The starting design is a 63-residue minibinder that lays two helices against a bacterial isopentenyl-diphosphate delta-isomerase. All the structures and binding outcomes here come from computation, and none has been measured.

Target sequence: MITENPDSVILVDEDDNPAGSCEKLRAHEEGLLHRAFSIFIFNNKQELLLQKRHADKYHSPGLWSNTCCSHPRPGESTETASLRRLREEVGIDCPVTEAFVFHYRARLEGSDLVENEIDHVFTGFYDGPISYDNEEIEEVKWIGRDDLMGDLRENPGNYTIWFKIIIDKVLAYMESLPVRGNR

Starting binder: MRRSRRMSPAERRLEYRKRELRRLFSRFMTATDPDEAERLFAEIQRAHVDYQAALAAYREEQQ

Predicted starting complex, target first:
């Protein structure tokens, strides 16, 4: 029996309403719109936790990315999925907050796969030890904003396409001045 | 006239806590004084507790 990627993803419409499920590989082969999440963990020195994807990953091997990203399972809330993966991948148990949601579509570099996602972006704050999954992750590091932005300019090919898109949104979210509830 | 679109108290509290966390996040990431950054980090940790409580209340309402 040939097995595809066994993970299923939640298909959604443009308003993030569930519209069924399908296997992850098929969703990416056909560019189907599905729910995803991305996690950005910051420490008390204002540094972001990055992961370097393991060399054996199906796509984007060996590239740097945000702390975690994945997909909720059918029937799983996106926050529950984010907390589960944060613990599984990097050994972190901390609260996360949904910062924003956005839609993006991008071809994965060096493949015919397409990410077409309603991406739920979470932030969290943690300054304890990291215990990462060596089967998923080759390396982790904490990086400050100036060093990150410099490395992105000089070595953009070292980073996943989705990280480069999402980090711009995170920076805009941080710099959105001011969030006023006035009229 | 009916106000059929009013947010519930739980939903309003959750939205408030989200906005507070965003404000704190922005201040934390732009702080240049290390002592201020440390205070803001601690304040964010406390705000997360309030956010989680508000989220739990909102979810119970949605059940």
């Amino acid at each position: 029996m040939i097995t595809e990627n066994p993970d299923s993803v939640i298909l959604v419409d443009e308003d993030d309403n569930p519209a069924g499920s399908c296997e992850k590989l098929r969703a990416h082969e056909e560019g189907l719109l599905h729910r995803a999440f991305s996690i950005f963990i910051f420490n008390n020195k204002q540094e972001l936790l990055l992961q370097k994807r393991h060399a054996d990953k199906y796509h984007s091997p060996g590239l740097w990315s945000n702390t975690c990203c994945s997909h909720p399972r059918p029937g799983e809330s996106t926050e529950t999925a984010s907390l589960r993966r944060l613990r599984e991948e990097v050994g972190i148990d901390c609260p996360v907050t949904e910062a924003f949601v956005f839609h993006y579509r991008a071809r994965l570099e060096g493949s015919d796969l397409v990410e077409n996602e309603i991406d739920h972006v979470f932030t969290g704050f943690y300054d304890g030890p990291i215990s990462y999954d060596n089967e998923e992750i080759e390396e982790v590091k904490w990086i400050g904003r100036d060093d990150l932005m410099g490395d992105l300019r000089e070595n953009p090919g070292n980073y996943t396409i989705w990280f480069k898109i999402i980090i711009d949104k995170v920076l805009a979210y941080m710099e959105s001045l001011p969030v006023r509830g006035n009229r | 006239m009916r106000r059929s679109r009013r947010m519930s108290p739980a939903e309003r509290r959750l939205e408030y806590r989200k906005r507070e966390l965003r404000r704190l996040f922005s201040r934390f990431m732009t702080a240049t004084d290390p002592d201020e950054a440390e205070r803001l980090f601690a304040e964010i940790q406390r705000a997360h507790v309030d956010y989680q409580a508000a989220l739990a209340a909102y979810r119970e309402e949605q059940q």

From the binder's first helix, F25, F28 and M29 cover a largely hydrophobic patch that includes the target's F42, F125, Y173 and M174. From the second, F41 lies across the target's N43, N44 and the stretch from F125 to D127, while H48 meets P95, V96 and T97.

## Candidate 1: A42R

With A42R, the binder is predicted to bind better. The alanine, on the second helix, makes no steady contact, whereas arginine reaches the target's D127 and forms a salt bridge. Pairing with that loop carboxylate probably explains the gain, and this becomes the working design.

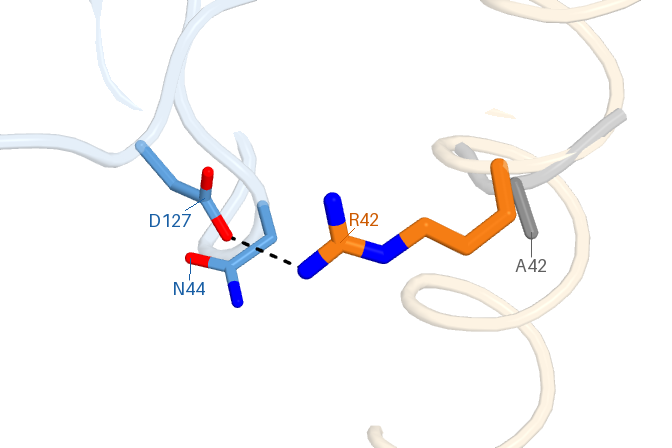
A42R beside the target's N44 and D127, with the old side chain gray, the new one orange and target residues blue. Dashes in these pictures mark polar contacts in a single prediction; a bond that most other predictions lack is treated as absent in the text.

## Candidate 2: R13E, L21F, H48Q

Together, R13E, L21F and H48Q give better predicted binding. Binder position 13 has no steady contact before or after. On the first helix, F21 keeps the leucine's contact with the target's T97 and extends to F125. On the second, Q48 retains the hydrogen bond to T97, trades packing on V96 for F125, and bonds to the target backbone at P95 and T123.

A flexible amide suits exposed backbone, and a ring suits an aromatic neighbour, but the credit cannot be divided. All three edits are carried forward.

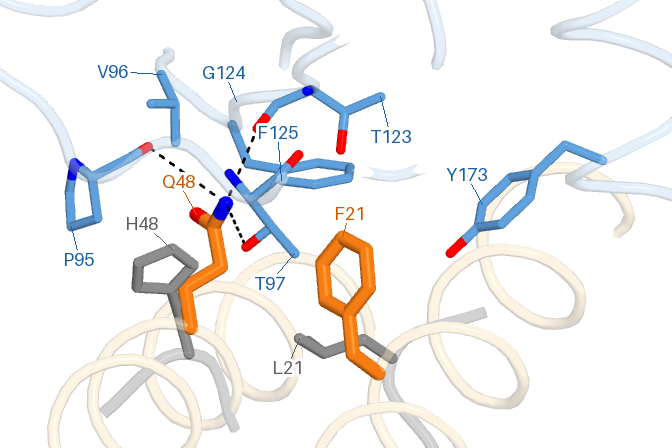
H48Q and L21F with the target's P95, T97, T123 and F125.

## Candidate 3: I44V

I44V is predicted to bind better too. Both side chains pack from the second helix onto the target's F125, so the contacts do not explain the difference. Perhaps valine, one carbon smaller, fits more comfortably. It joins the working design.

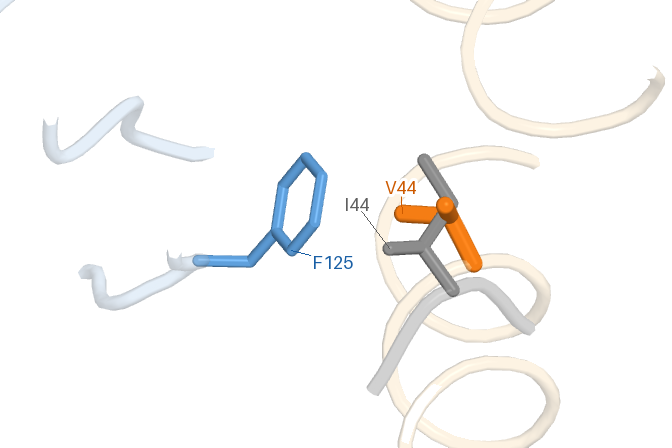
I44V against the target's F125.

## Candidate 4: F21M, R22Q, R42T

Combining F21M, R22Q and R42T makes predicted binding worse. The binder's M21 still touches the target's T97 but not F125. Q22 keeps hydrogen bonds to Y173 and S176 while losing P178 and the S176 backbone, and T42 gives up the salt bridge to D127. Given candidate 1, that bridge is a reasonable suspect, though it is not tested alone here. The edits are dropped.

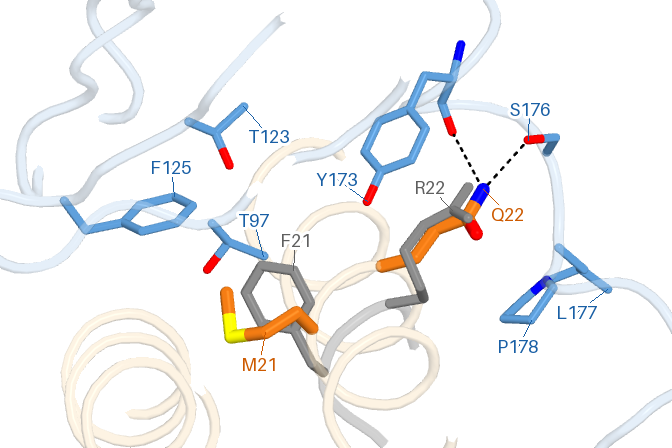
R22Q and F21M near the target's T97, F125, Y173, S176 and P178.

## Candidate 5: R22A

R22A leaves predicted binding about the same. The first-helix arginine hydrogen-bonds to the target's Y173 and S176 and packs on Y173 and P178; alanine keeps only P178. Meanwhile the binder's F25 and S26 pick up the target's L177, and F25 loses F42. Either this rearrangement compensates or the arginine's bonds are worth little. The working design keeps R22.

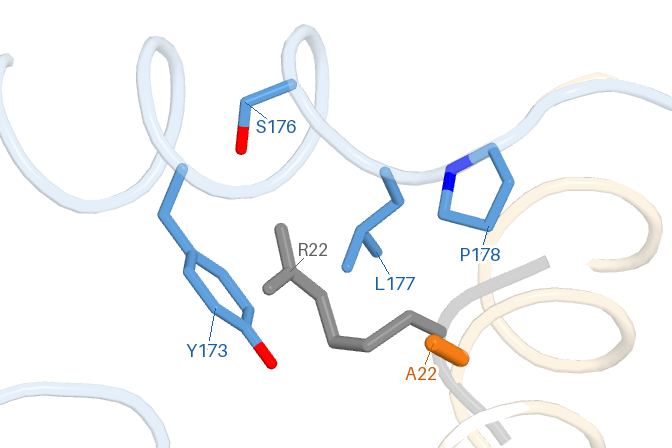
R22A with the target's Y173, S176, L177 and P178.

## Candidate 6: F25N, S26K, M29N

The candidate carrying F25N, S26K and M29N is predicted to bind far worse. No reliable pose emerges, so we can read only what is removed from the first helix: F25 and M29 packing around the target's F42 and M174, and the hydrogen bond from S26 to the M174 backbone. Short, polar asparagines probably cover this greasy surface poorly, although the lysine may share the blame. None is kept.

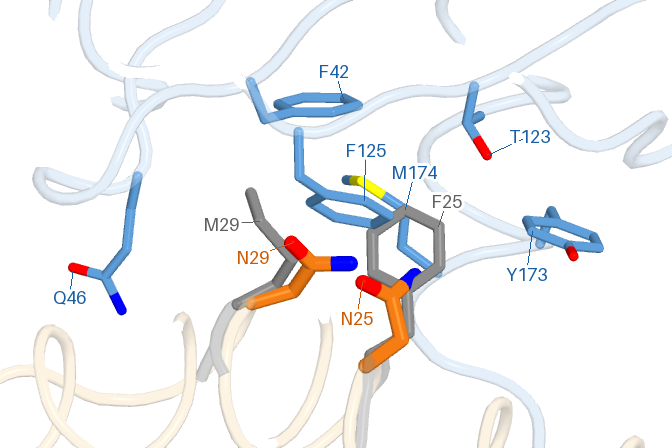
F25N and M29N, laid onto the earlier design's pose, near the target's F42, F125, Y173 and M174.

## Candidate 7: F21V

Predicted binding hardly moves with F21V. Valine holds on to the target's T97 but loses F125. Elsewhere, the binder's Q45 gains packing on F125 and Q48 on V96, while R22 loses a hydrogen bond to S176. The ring at position 21 therefore looks dispensable, which cautions against crediting it for candidate 2. F21 stays.

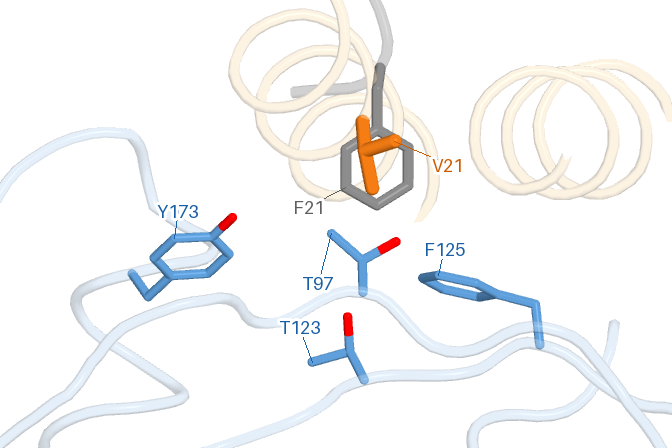
F21V beside the target's T97, T123, F125 and Y173.

## Candidate 8: R59I

R59I makes no real difference to predicted binding. It removes a salt bridge between the far end of the binder's second helix and the target's E79, and isoleucine finds no steady partner. Charge pairs at an edge compete with water, which may be why this one counts for little. The edit is not adopted.

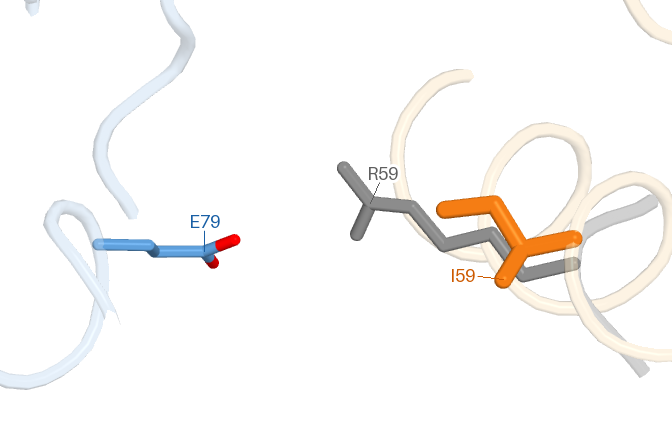
R59I and the target's E79.

## Candidate 9: E38K

After E38K, the binder is predicted to bind about as well as before. The second-helix glutamate hydrogen-bonds to the target's N44 but sits near the like charge of D127. Lysine removes that repulsion and packs on N44 without the hydrogen bond, so the effects may cancel. E38 remains.

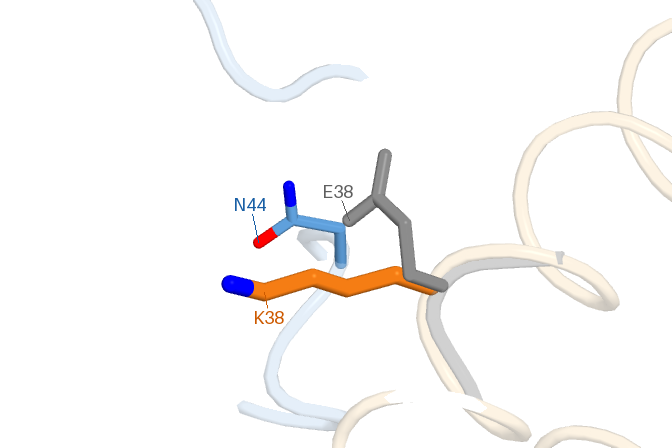
E38K next to the target's N44.

## Candidate 10: R19N

For R19N, predicted binding is essentially unchanged. This first-helix arginine only grazes the target's P178, and asparagine makes no steady contact, so there seems little to lose. The binder's R22 adds a hydrogen bond to Y173 and E38 packs on N44, without evident net benefit. The working design stands.

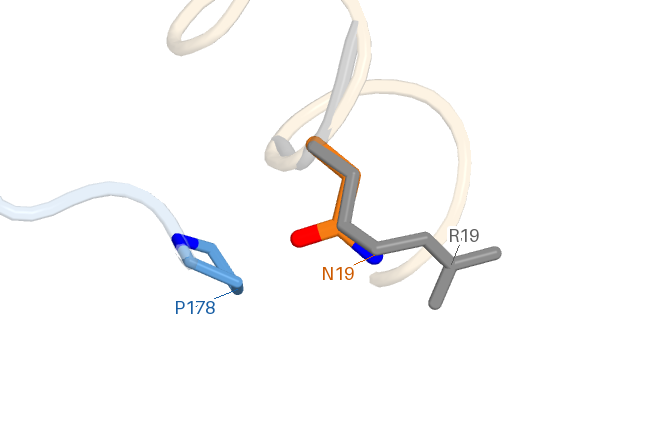
R19N near the target's P178.

## Candidate 11: R22D, F41E, Q45S

Far worse binding is predicted when R22D, F41E and Q45S come together, and the model cannot place this binder with confidence. The edits replace an arginine that bonds to the target's Y173 and S176, the broadly packed F41 ring, and a glutamine that bonds to the F125 backbone.

Since position 22 tolerates alanine, I suspect F41E most: it swaps a large nonpolar surface for a carboxylate near the target's D127. Aspartate is not alanine, however, and no edit is isolated. All are discarded.

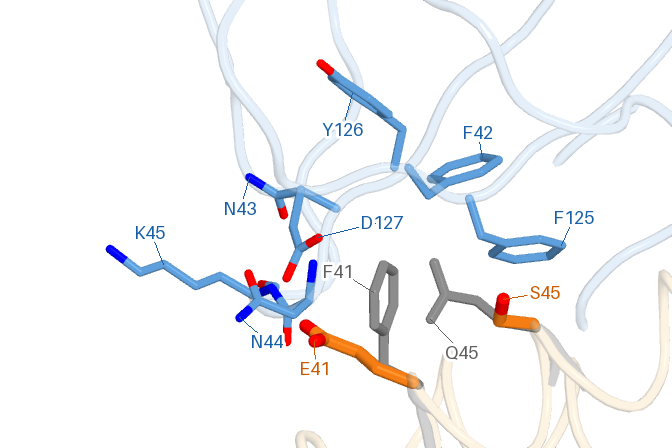
F41E and Q45S, laid onto the earlier design's pose, with the target's N43, N44, F125, Y126 and D127.

## Candidate 12: R19L

R19L is predicted to bind much as the working design does. Leucine packs on the target's P178, which arginine only brushes. The pairing is chemically sensible, but like the asparagine result it suggests that binder position 19 is too peripheral to matter much. It is not carried forward.

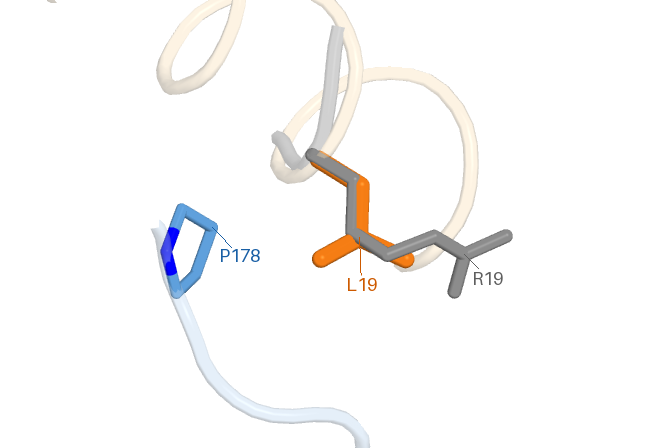
R19L alongside the target's P178.

## Candidate 13: F25R

With F25R, predicted binding stays roughly level. Arginine loses the target's F42 and T123 but still packs on F125, Y173 and M174, and it hydrogen-bonds to Y173, S176 and the M174 backbone. The binder's R22 gives up contacts with Y173 and S176, while R23, S26 and T30 gain P178, L177 and E175, respectively.

Arginine's long stem and polar tip apparently make up for the ring, as a short asparagine may be unable to do. The working design retains F25.

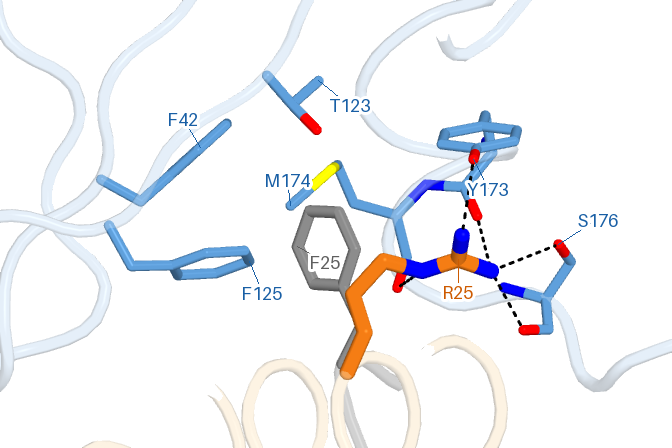
F25R among the target's F42, T123, F125, Y173, M174 and S176.

## Candidate 14: E15L

E15L has no appreciable effect on predicted binding. The first-helix glutamate has no steady partner, and leucine just skims the target's terminal R183, probably too lightly to help. The edit is set aside.

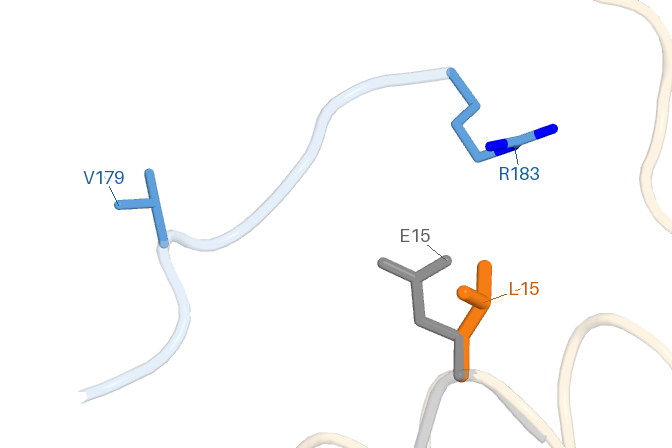
E15L near the target's V179 and R183.

## Candidate 15: V44L, Q45E, Q52Y

V44L, Q45E and Q52Y, all on the second helix, yield a candidate predicted to bind far worse. L44 still packs on the target's F125. E45 loses the hydrogen bond to the F125 backbone and brings negative charge close to D127, while Y52 exchanges a bond to the V96 backbone for packing on P95. Repulsion and lost backbone bonds are plausible causes, as is crowding by leucine, but they cannot be separated. None is adopted.

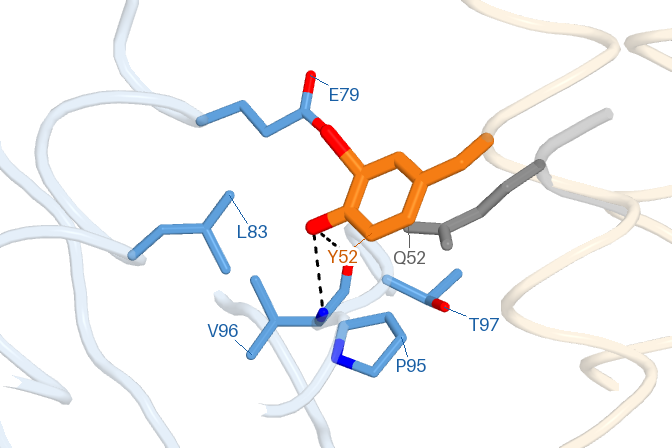
Q52Y with the target's E79, L83, P95, V96 and T97.

## What the target wants

The best design overall is candidate 3, carrying R13E, L21F, A42R, I44V and H48Q. Its modelled interface is confident, and it is predicted to bind far better than the start.

Final binder: MRRSRRMSPAERELEYRKREFRRLFSRFMTATDPDEAERLFREVQRAQVDYQAALAAYREEQQ

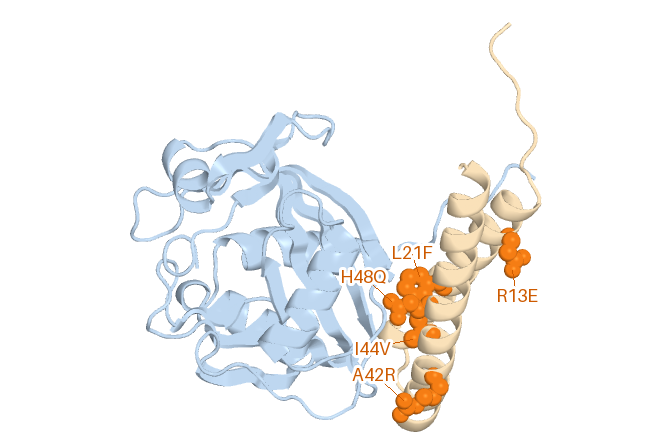
The final complex, with the target pale blue, the binder pale orange and side chains that differ from the start as orange spheres.

The predictions favor broad coverage of the target's F42, F125, Y173 and M174 and the adjoining loops, supplied by the binder's F25, F28, M29 and F41. Position 25 accepts arginine as well as phenylalanine, and F28 is untested. Single edits support arginine at binder position 42, opposite the target's D127, and valine over isoleucine at 44, against F125. Glutamines at 45, 48 and 52 suit the target's exposed backbone, though that evidence comes only from combined edits.

Binder positions 15, 19, 21, 22, 38 and 59 tolerate the single edits tried. The things to avoid, judging from the combinations, are short polar residues at 25 and 29, losing the arginine at 42, and acidic residues at 41 or 45, near the target's D127.